Antibody Fv variants against a DUF1508 domain-containing protein

The target is a DUF1508 domain-containing protein: MSAQWTWTYLDADGKPMSGGALVTSGFPSQSEAESWLGEEWRDLADAGVDSVTLHHEDAVVYGPMSLRPAQ

The starting Fv, with its heavy (HC) and light (LC) chains each numbered sequentially: VH: QVQLVQSGAEVKKPGASVKVSCKASGYTITDHLMNWMRQAPGQGLEWMGWIFAEAGFTTYADKFQGRVTFTLDTSISTAYMELSRLRSDDTAVYYCARETYIGENRIYVLDIWGQGTLVTVSS VL: DVVMTQSPLSLPVTLGQPASISCRSSQSLLDSAGNTYLHWYLQKPGQSPQLLIYLVSNRASGVPDRFSGSGSGTDFTLKISRVEAEDVGVYYCMQNLQGPRTFGQGTKLEIK

Co-folded model of the target and the binder:
């Protein structure tokens, strides 16, 4: 088993989301998790994801981070 | 082809701010992380943080937290780095770089770099 | 933060001779799947950095086979089997296993 960096997802009401196109399997590095988000954020937002949180194993690294435009 | 073209050199006084632009062409700027690095004269590369998406997702290295702001203007495919309260040890070449995957293993690296922007801070 | 330490910092080399650059990380760059998140960049004079080697030993596209990387865990080496004039510049190791992304101090390779 690799050390894992994972995303978790909240909808606009702050409720956890899962399933579908929402990747919950781990990434082997923080860079890969972050770069994946950079490539996939539109599909996540289209699926109703409002914010994402990065975890390293059980620890929160950062987040929730909003996928909505800041302005 | 993919390019990152940065704004020209700047001379600033201590206490001022500087805003460096990084214009992307050949790809959609919001599809990848944009990293910022700097390189002081005679020194190595220092990672400052990254930004992606118009939503303004950012991560800043602790050293720059509170003094640096990254922004994007997606309408002109341009990233910006603004560093405030400048001091002489902020004199450096500042680089933007795109992070993307390489190889079939999808390993993420800084594949395209801007040409660099010299910022000189002197009284 | 993961600290990356290079040696030597200055490396004068005679054309056609081998060169070797060391990089050490303050903690292992190995994940449990066997990948090691250590990369090498070359900054030629007057240019921005370019990717040279990724995941310890894989050459980026267009990089000549005289460049090779090796190492494991915390200790890594970049070798140039026969230095050419175009190889001058500053070599950086870099890790992206965990944030923040960090670089070594650089090794300036020069022809003597």
């Amino acid at each position: 088993m690799s050390a894992q960096w994972t995303w978790t997802y909240l909808d606009a009401d702050g409720k956890p989301m899962s399933g579908g196109a929402l990747v919950t399997s781990g990434f082997p590095s923080q860079s890969e998790a972050e770069s994946w988000l950079g490539e996939e954020w539109r599909d996540l937002a289209d699926a109703g994801v409002d914010s994402v949180t990065l975890h390293h194993e059980d620890a929160v690294v950062y987040g929730p981070m909003s996928l909505r435009p800041a302005q | 082809q993919v390019q990152l073209v940065q704004s020209g050199a700047e001379v600033k006084k201590p206490g001022a701010s500087v805003k460096v632009s990084c214009k992307a062409s050949g790809y959609t700027i919001t599809d990848h992380l944009m990293n910022w690095m700097r390189q002081a004269p005679g020194q190595g590369l220092e990672w400052m943080g990254w930004i992606f998406a118009e939503a303004g997702f950012t991560t800043y290295a602790d050293k720059f937290q509170g003094r640096v702001t990254f922004t994007l203007d997606t309408s002109i495919s341009t990233a910006y780095m603004e560093l405030s309260r400048l001091r002489s040890d902020d004199t450096a070449v500042y680089y933007c770089a795109r992070e993307t995957y390489i190889g079939e293993n999808r390993i993420y690296v800084l594949d395209i770099w801007g040409q660099g922007t010299l910022v000189t801070v002197s009284s | 933060d993961v600290v990356m330490t290079q040696s030597p910092l200055s490396l004068p080399v005679t054309l056609g001779q081998p060169a070797s650059i060391s990089c050490r990380s303050s903690q292992s760059l190995l994940d449990s799947a066997g990948n090691t998140y250590l990369h090498w960049y070359l900054q030629k004079p007057g240019q921005s950095p370019q990717l040279l080697i990724y995941l310890v030993s894989n050459r980026a596209s267009g990089v000549p086979d005289r460049f090779s990387g090796s190492g494991s865990g915390t200790d890594f080496t970049l070798k140039i089997s026969r230095v050419e004039a175009e190889d001058v510049g500053v070599y950086y190791c870099m890790q992206n296993l965990q944030g923040p992304r960090t670089f070594g101090q650089g090794t300036k390779l020069e022809i003597k």

All structures and binding effects here are computed predictions, not measurements.

1. LC Q98, in CDR-L3, rests against W5 on a target strand; what does LC Q98W do? It brings a large predicted loss, so the starting design stays. The variant cannot be placed on the target with confidence, leaving its contacts unknown, but tryptophan may be too bulky for this spot.

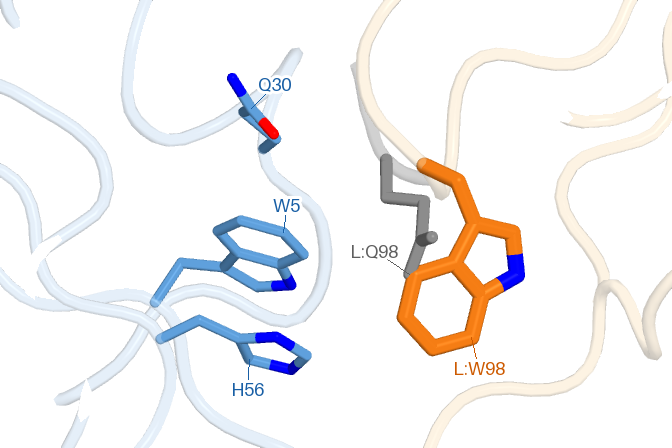
LC Q98W, laid onto the earlier design's pose, with the old side chain gray, the new one orange and target W5, Q30 and H56 blue. Each close-up shows one of several predicted models, with close polar atoms joined by dashes; a bond that most other predictions lack is treated as absent in the text.

2. HC F52, in CDR-H2, lies against L37, G38 and W41 of the target helix; how does HC F52V fare? It is predicted to improve binding and becomes the best design so far. Valine touches only G38, while target S31 loses a hydrogen bond with HC E99 and gains one with the backbone of LC N96. A compact side chain may let the helix settle more comfortably against the antibody.

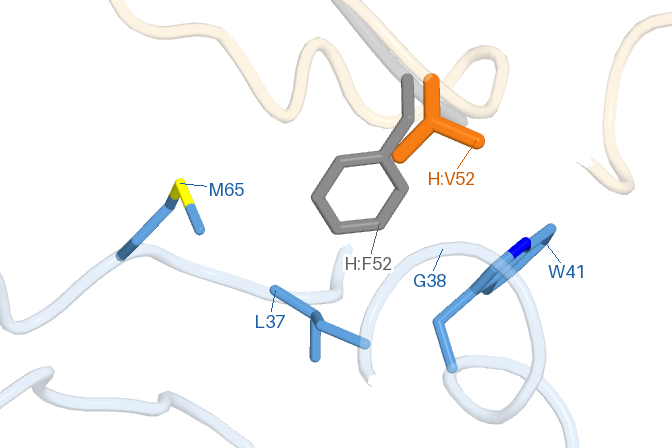
HC F52V with target L37, G38, W41 and M65.

3. What happens when HC F57N puts a polar amide in place of the CDR-H2 ring that contacts target loop residues M65, S66 and L67? Predicted binding is about the same, and phenylalanine stays. Asparagine still meets M65 and forms a hydrogen bond to the S66 backbone, which may offset the lost nonpolar contact.

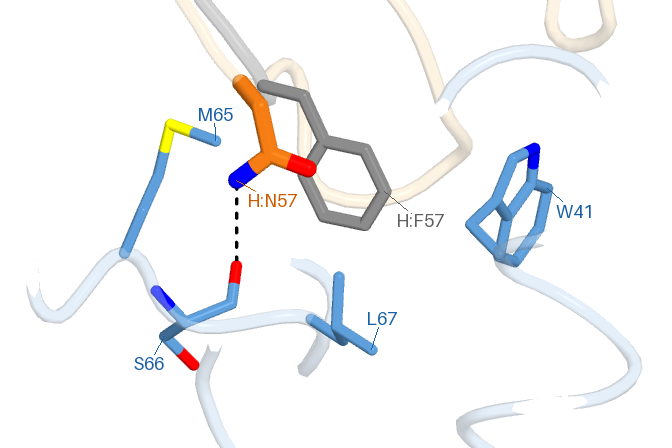
HC F57N with target W41, M65, S66 and L67.

4. HC Y108, in CDR-H3, lies along target helix residues E32, S35 and E39 and hydrogen-bonds to E39; what follows from HC Y108D? The variant is expected to be a weaker binder and is set aside. Aspartate contacts target S31 and E32, hydrogen-bonding to S31 and the E32 backbone, while HC E99 loses a hydrogen bond to target S35. The new negative charge sits close to that of E32, and repulsion plus the lost ring contacts probably outweighs the new bonds.

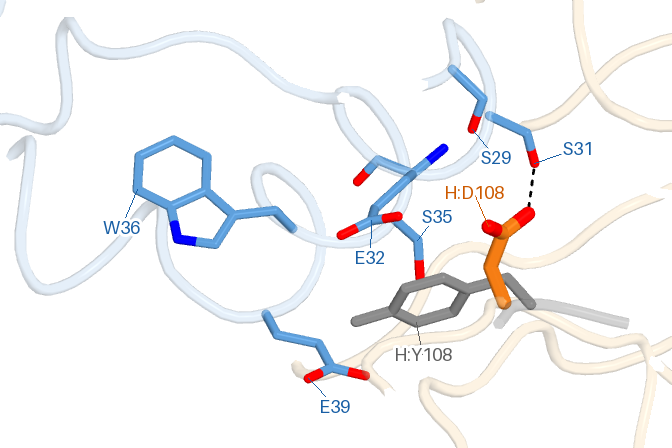
HC Y108D with target S31, E32, S35 and E39.

5. With HC F57 still against target M65, S66 and L67, how does HC F57L compare? The modelled interface improves, and this mutation joins HC F52V in the best design so far. Leucine keeps M65 and L67 and trades S66 for target W41. Its branched shape may fit the hydrophobic patch between helix and loop better than a flat ring does.

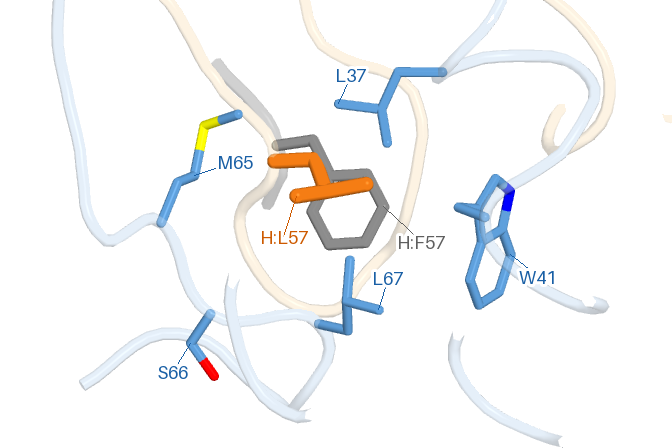
HC F57L with target L37, W41, M65, S66 and L67.

6. HC L33, in CDR-H1, sits against E34 and S35 on the target helix; what is the effect of HC L33Y? The variant is far less likely to bind, by the model, and leucine stays. No reliable bound arrangement emerges, so there are no contacts to interpret, though the long ring may crowd the helix.

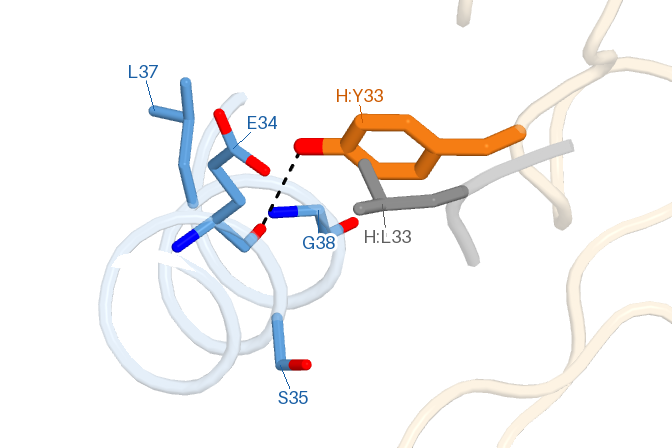
HC L33Y with target E34, S35, L37 and G38.

7. What if HC L33A instead shortens the side chain that meets target E34 and S35? This step is predicted to impair binding severely and is not kept. The model again fails to settle on a placement. A methyl group is plausibly too short to support the helix as leucine does.

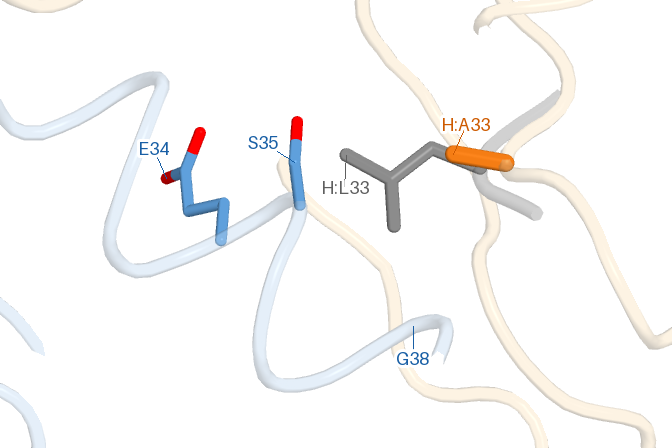
HC L33A with target E34, S35 and G38.

8. How about HC L33I, which offers target E34 and S35 an isomer of the leucine they touch? The result is a predicted loss, milder than with tyrosine or alanine, and leucine is retained. Isoleucine reaches E34 but no longer S35, suggesting that the position of the branch matters as well as size.

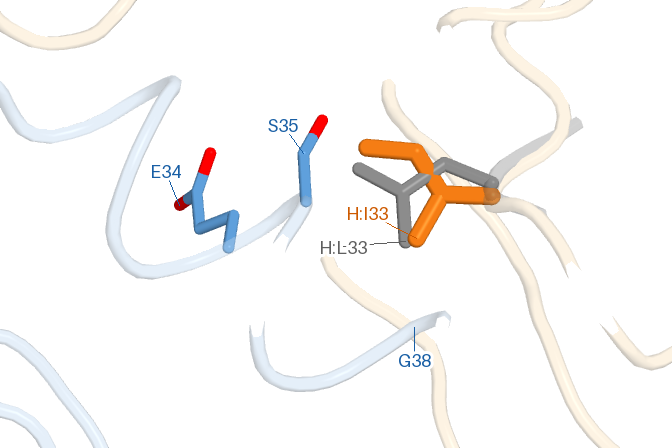
HC L33I with target E34, S35 and G38.

9. HC Y108 spans target E32, S35 and E39, an acidic stretch; what does the positive charge of HC Y108R do there? The modelled interface deteriorates, so tyrosine stays. Arginine makes a salt bridge with E39 and touches S35, but no longer lies against E32. A matching charge apparently cannot replace the broad, rigid surface of the ring.

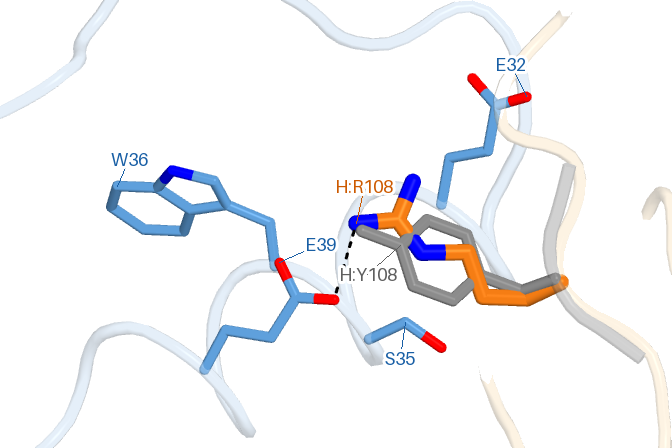
HC Y108R with target E32, S35, W36 and E39.

10. LC D31, in CDR-L1, touches target loop residue P28 and lies near target E32; what comes of LC D31G? This variant is expected to be a stronger binder, and the mutation is carried forward. Glycine only grazes target S2 and P28, but its neighbours LC S32 and LC A33 now rest on P28. Removing the aspartate probably relieves repulsion from E32 and may let the CDR move closer.

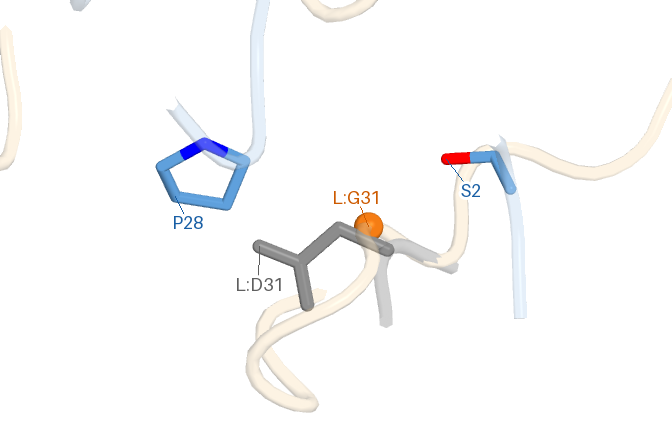
LC D31G with target S2 and P28.

11. LC Q98 still leans on target W5; does LC Q98I make a difference? Predicted binding hardly moves, and glutamine is kept. Isoleucine also contacts W5, while LC S32 loses its contact with target P28. The amide seems dispensable when a side chain of moderate size takes its place.

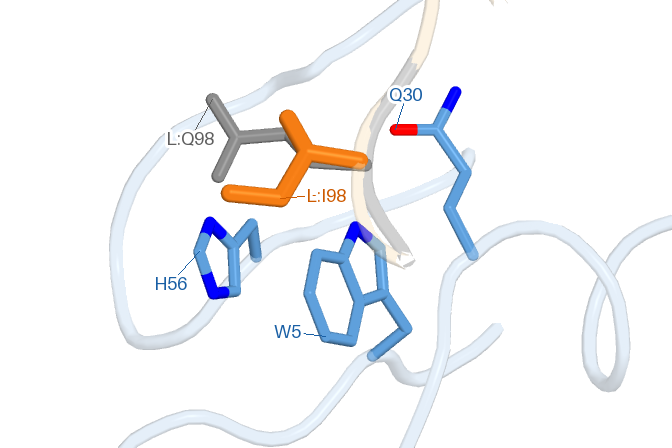
LC Q98I with target W5, Q30 and H56.

12. What does HC L33S do, putting a small hydroxyl-bearing residue where leucine meets target E34 and S35? The predicted loss is large, and the best design so far is unchanged. Serine makes no lasting contact with the target, and LC S32 comes away from target P28. As with alanine, the likely cause is unfilled space beside the helix.

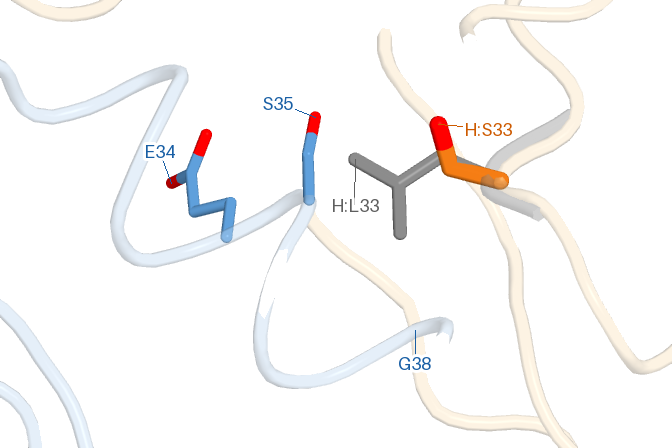
HC L33S with target E34, S35 and G38.

13. HC G56, in CDR-H2, only brushes target M65; what happens when HC G56M gives it a long side chain? By the model, the variant is about as likely to bind as before, and glycine stays. Methionine reaches target loop residues R68 and P69, but HC A55 loses its own contact with R68, so the changes may cancel.

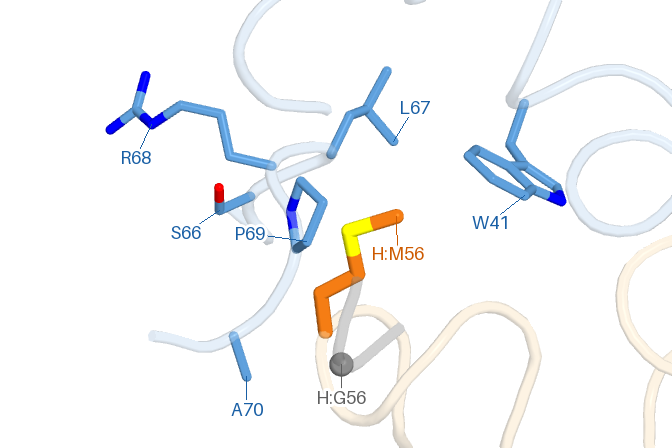
HC G56M with target S66, L67, R68 and P69.

14. HC D31, in CDR-H1, forms a salt bridge with target helix residue R42; how does HC D31T fare? There is no clear predicted gain or loss, and aspartate remains. Threonine merely skims target G38 and E39, and both the salt bridge and the hydrogen bond from HC T30 to R42 disappear. The contacts do not explain why this costs so little, though polar pairs open to water often contribute only modestly.

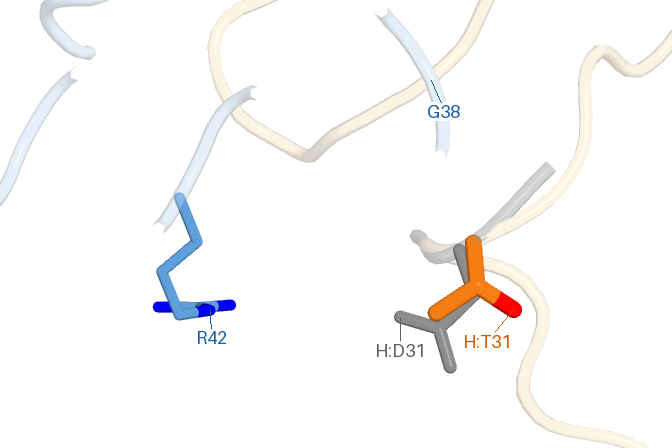
HC D31T with target G38 and R42.

15. HC V52 sits against target G38; what results from HC V52Y? The variant is expected to be a much weaker binder and is dropped. Tyrosine contacts target G38 and W41 and hydrogen-bonds to the G38 backbone. Meanwhile, HC A55 trades target R68 for W41, and the HC T30 backbone loses its hydrogen bond to W41. Together with step 2, this suggests that an aromatic ring here disturbs the surrounding fit despite making contacts of its own.

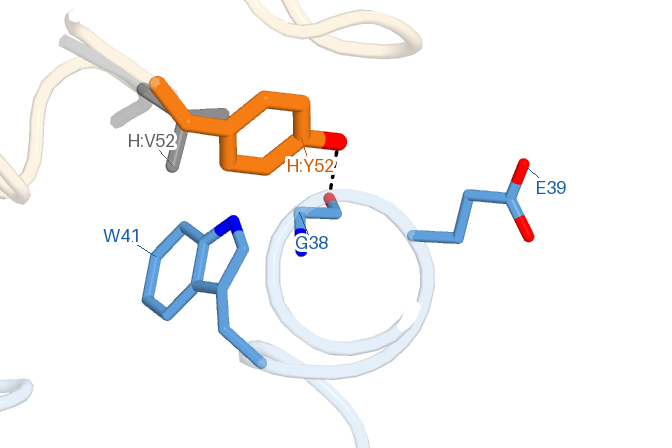
HC V52Y with target G38, E39 and W41.

The best design overall comes from step 10, carries HC F52V/F57L and LC D31G, and has a confidently modelled interface. It is expected to be a much stronger binder than the start.

Its sequence is: VH: QVQLVQSGAEVKKPGASVKVSCKASGYTITDHLMNWMRQAPGQGLEWMGWIVAEAGLTTYADKFQGRVTFTLDTSISTAYMELSRLRSDDTAVYYCARETYIGENRIYVLDIWGQGTLVTVSS VL: DVVMTQSPLSLPVTLGQPASISCRSSQSLLGSAGNTYLHWYLQKPGQSPQLLIYLVSNRASGVPDRFSGSGSGTDFTLKISRVEAEDVGVYYCMQNLQGPRTFGQGTKLEIK

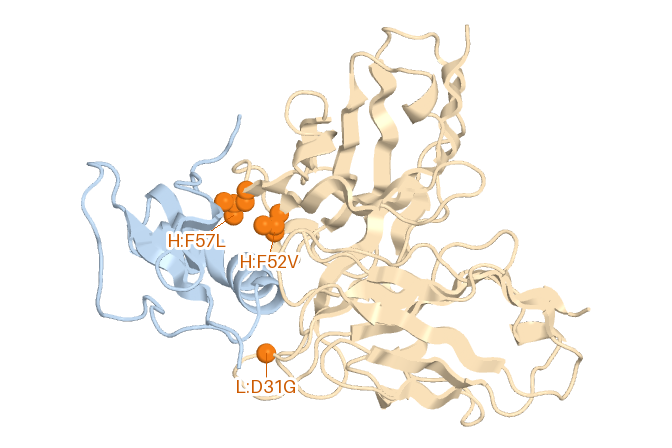
The whole final complex, with the target pale blue, the binder pale orange and the side chains that differ from the start as orange spheres.

Against this target, the predictions favor a close fit along the helical stretch from Q30 to R42. That means leucine at HC 33 against E34 and S35, a compact valine at HC 52 against G38, and tyrosine at HC 108 across E32, S35 and E39. They also favor leucine at HC 57, in the hydrophobic patch of target L37, W41, M65 and L67, and glycine over aspartate at LC 31, near target P28 and E32.

Polar contacts complete the modelled interface, although no step tests the following ones. HC W50 and LC R101 engage target E34, LC Y37 bonds to target E32, and the CDR-L3 backbone bonds to target Q30 and S31. HC 31, HC 56 and LC 98 each tolerate a substitution with little predicted change.

The predictions argue against aromatic rings at HC 52, tryptophan at LC 98, a larger, smaller or differently branched residue at HC 33, and either charge in place of HC Y108. They also disfavor acidic side chains close to target E32. Throughout, they reward a side chain that fits over one that merely adds a hydrogen bond or salt bridge.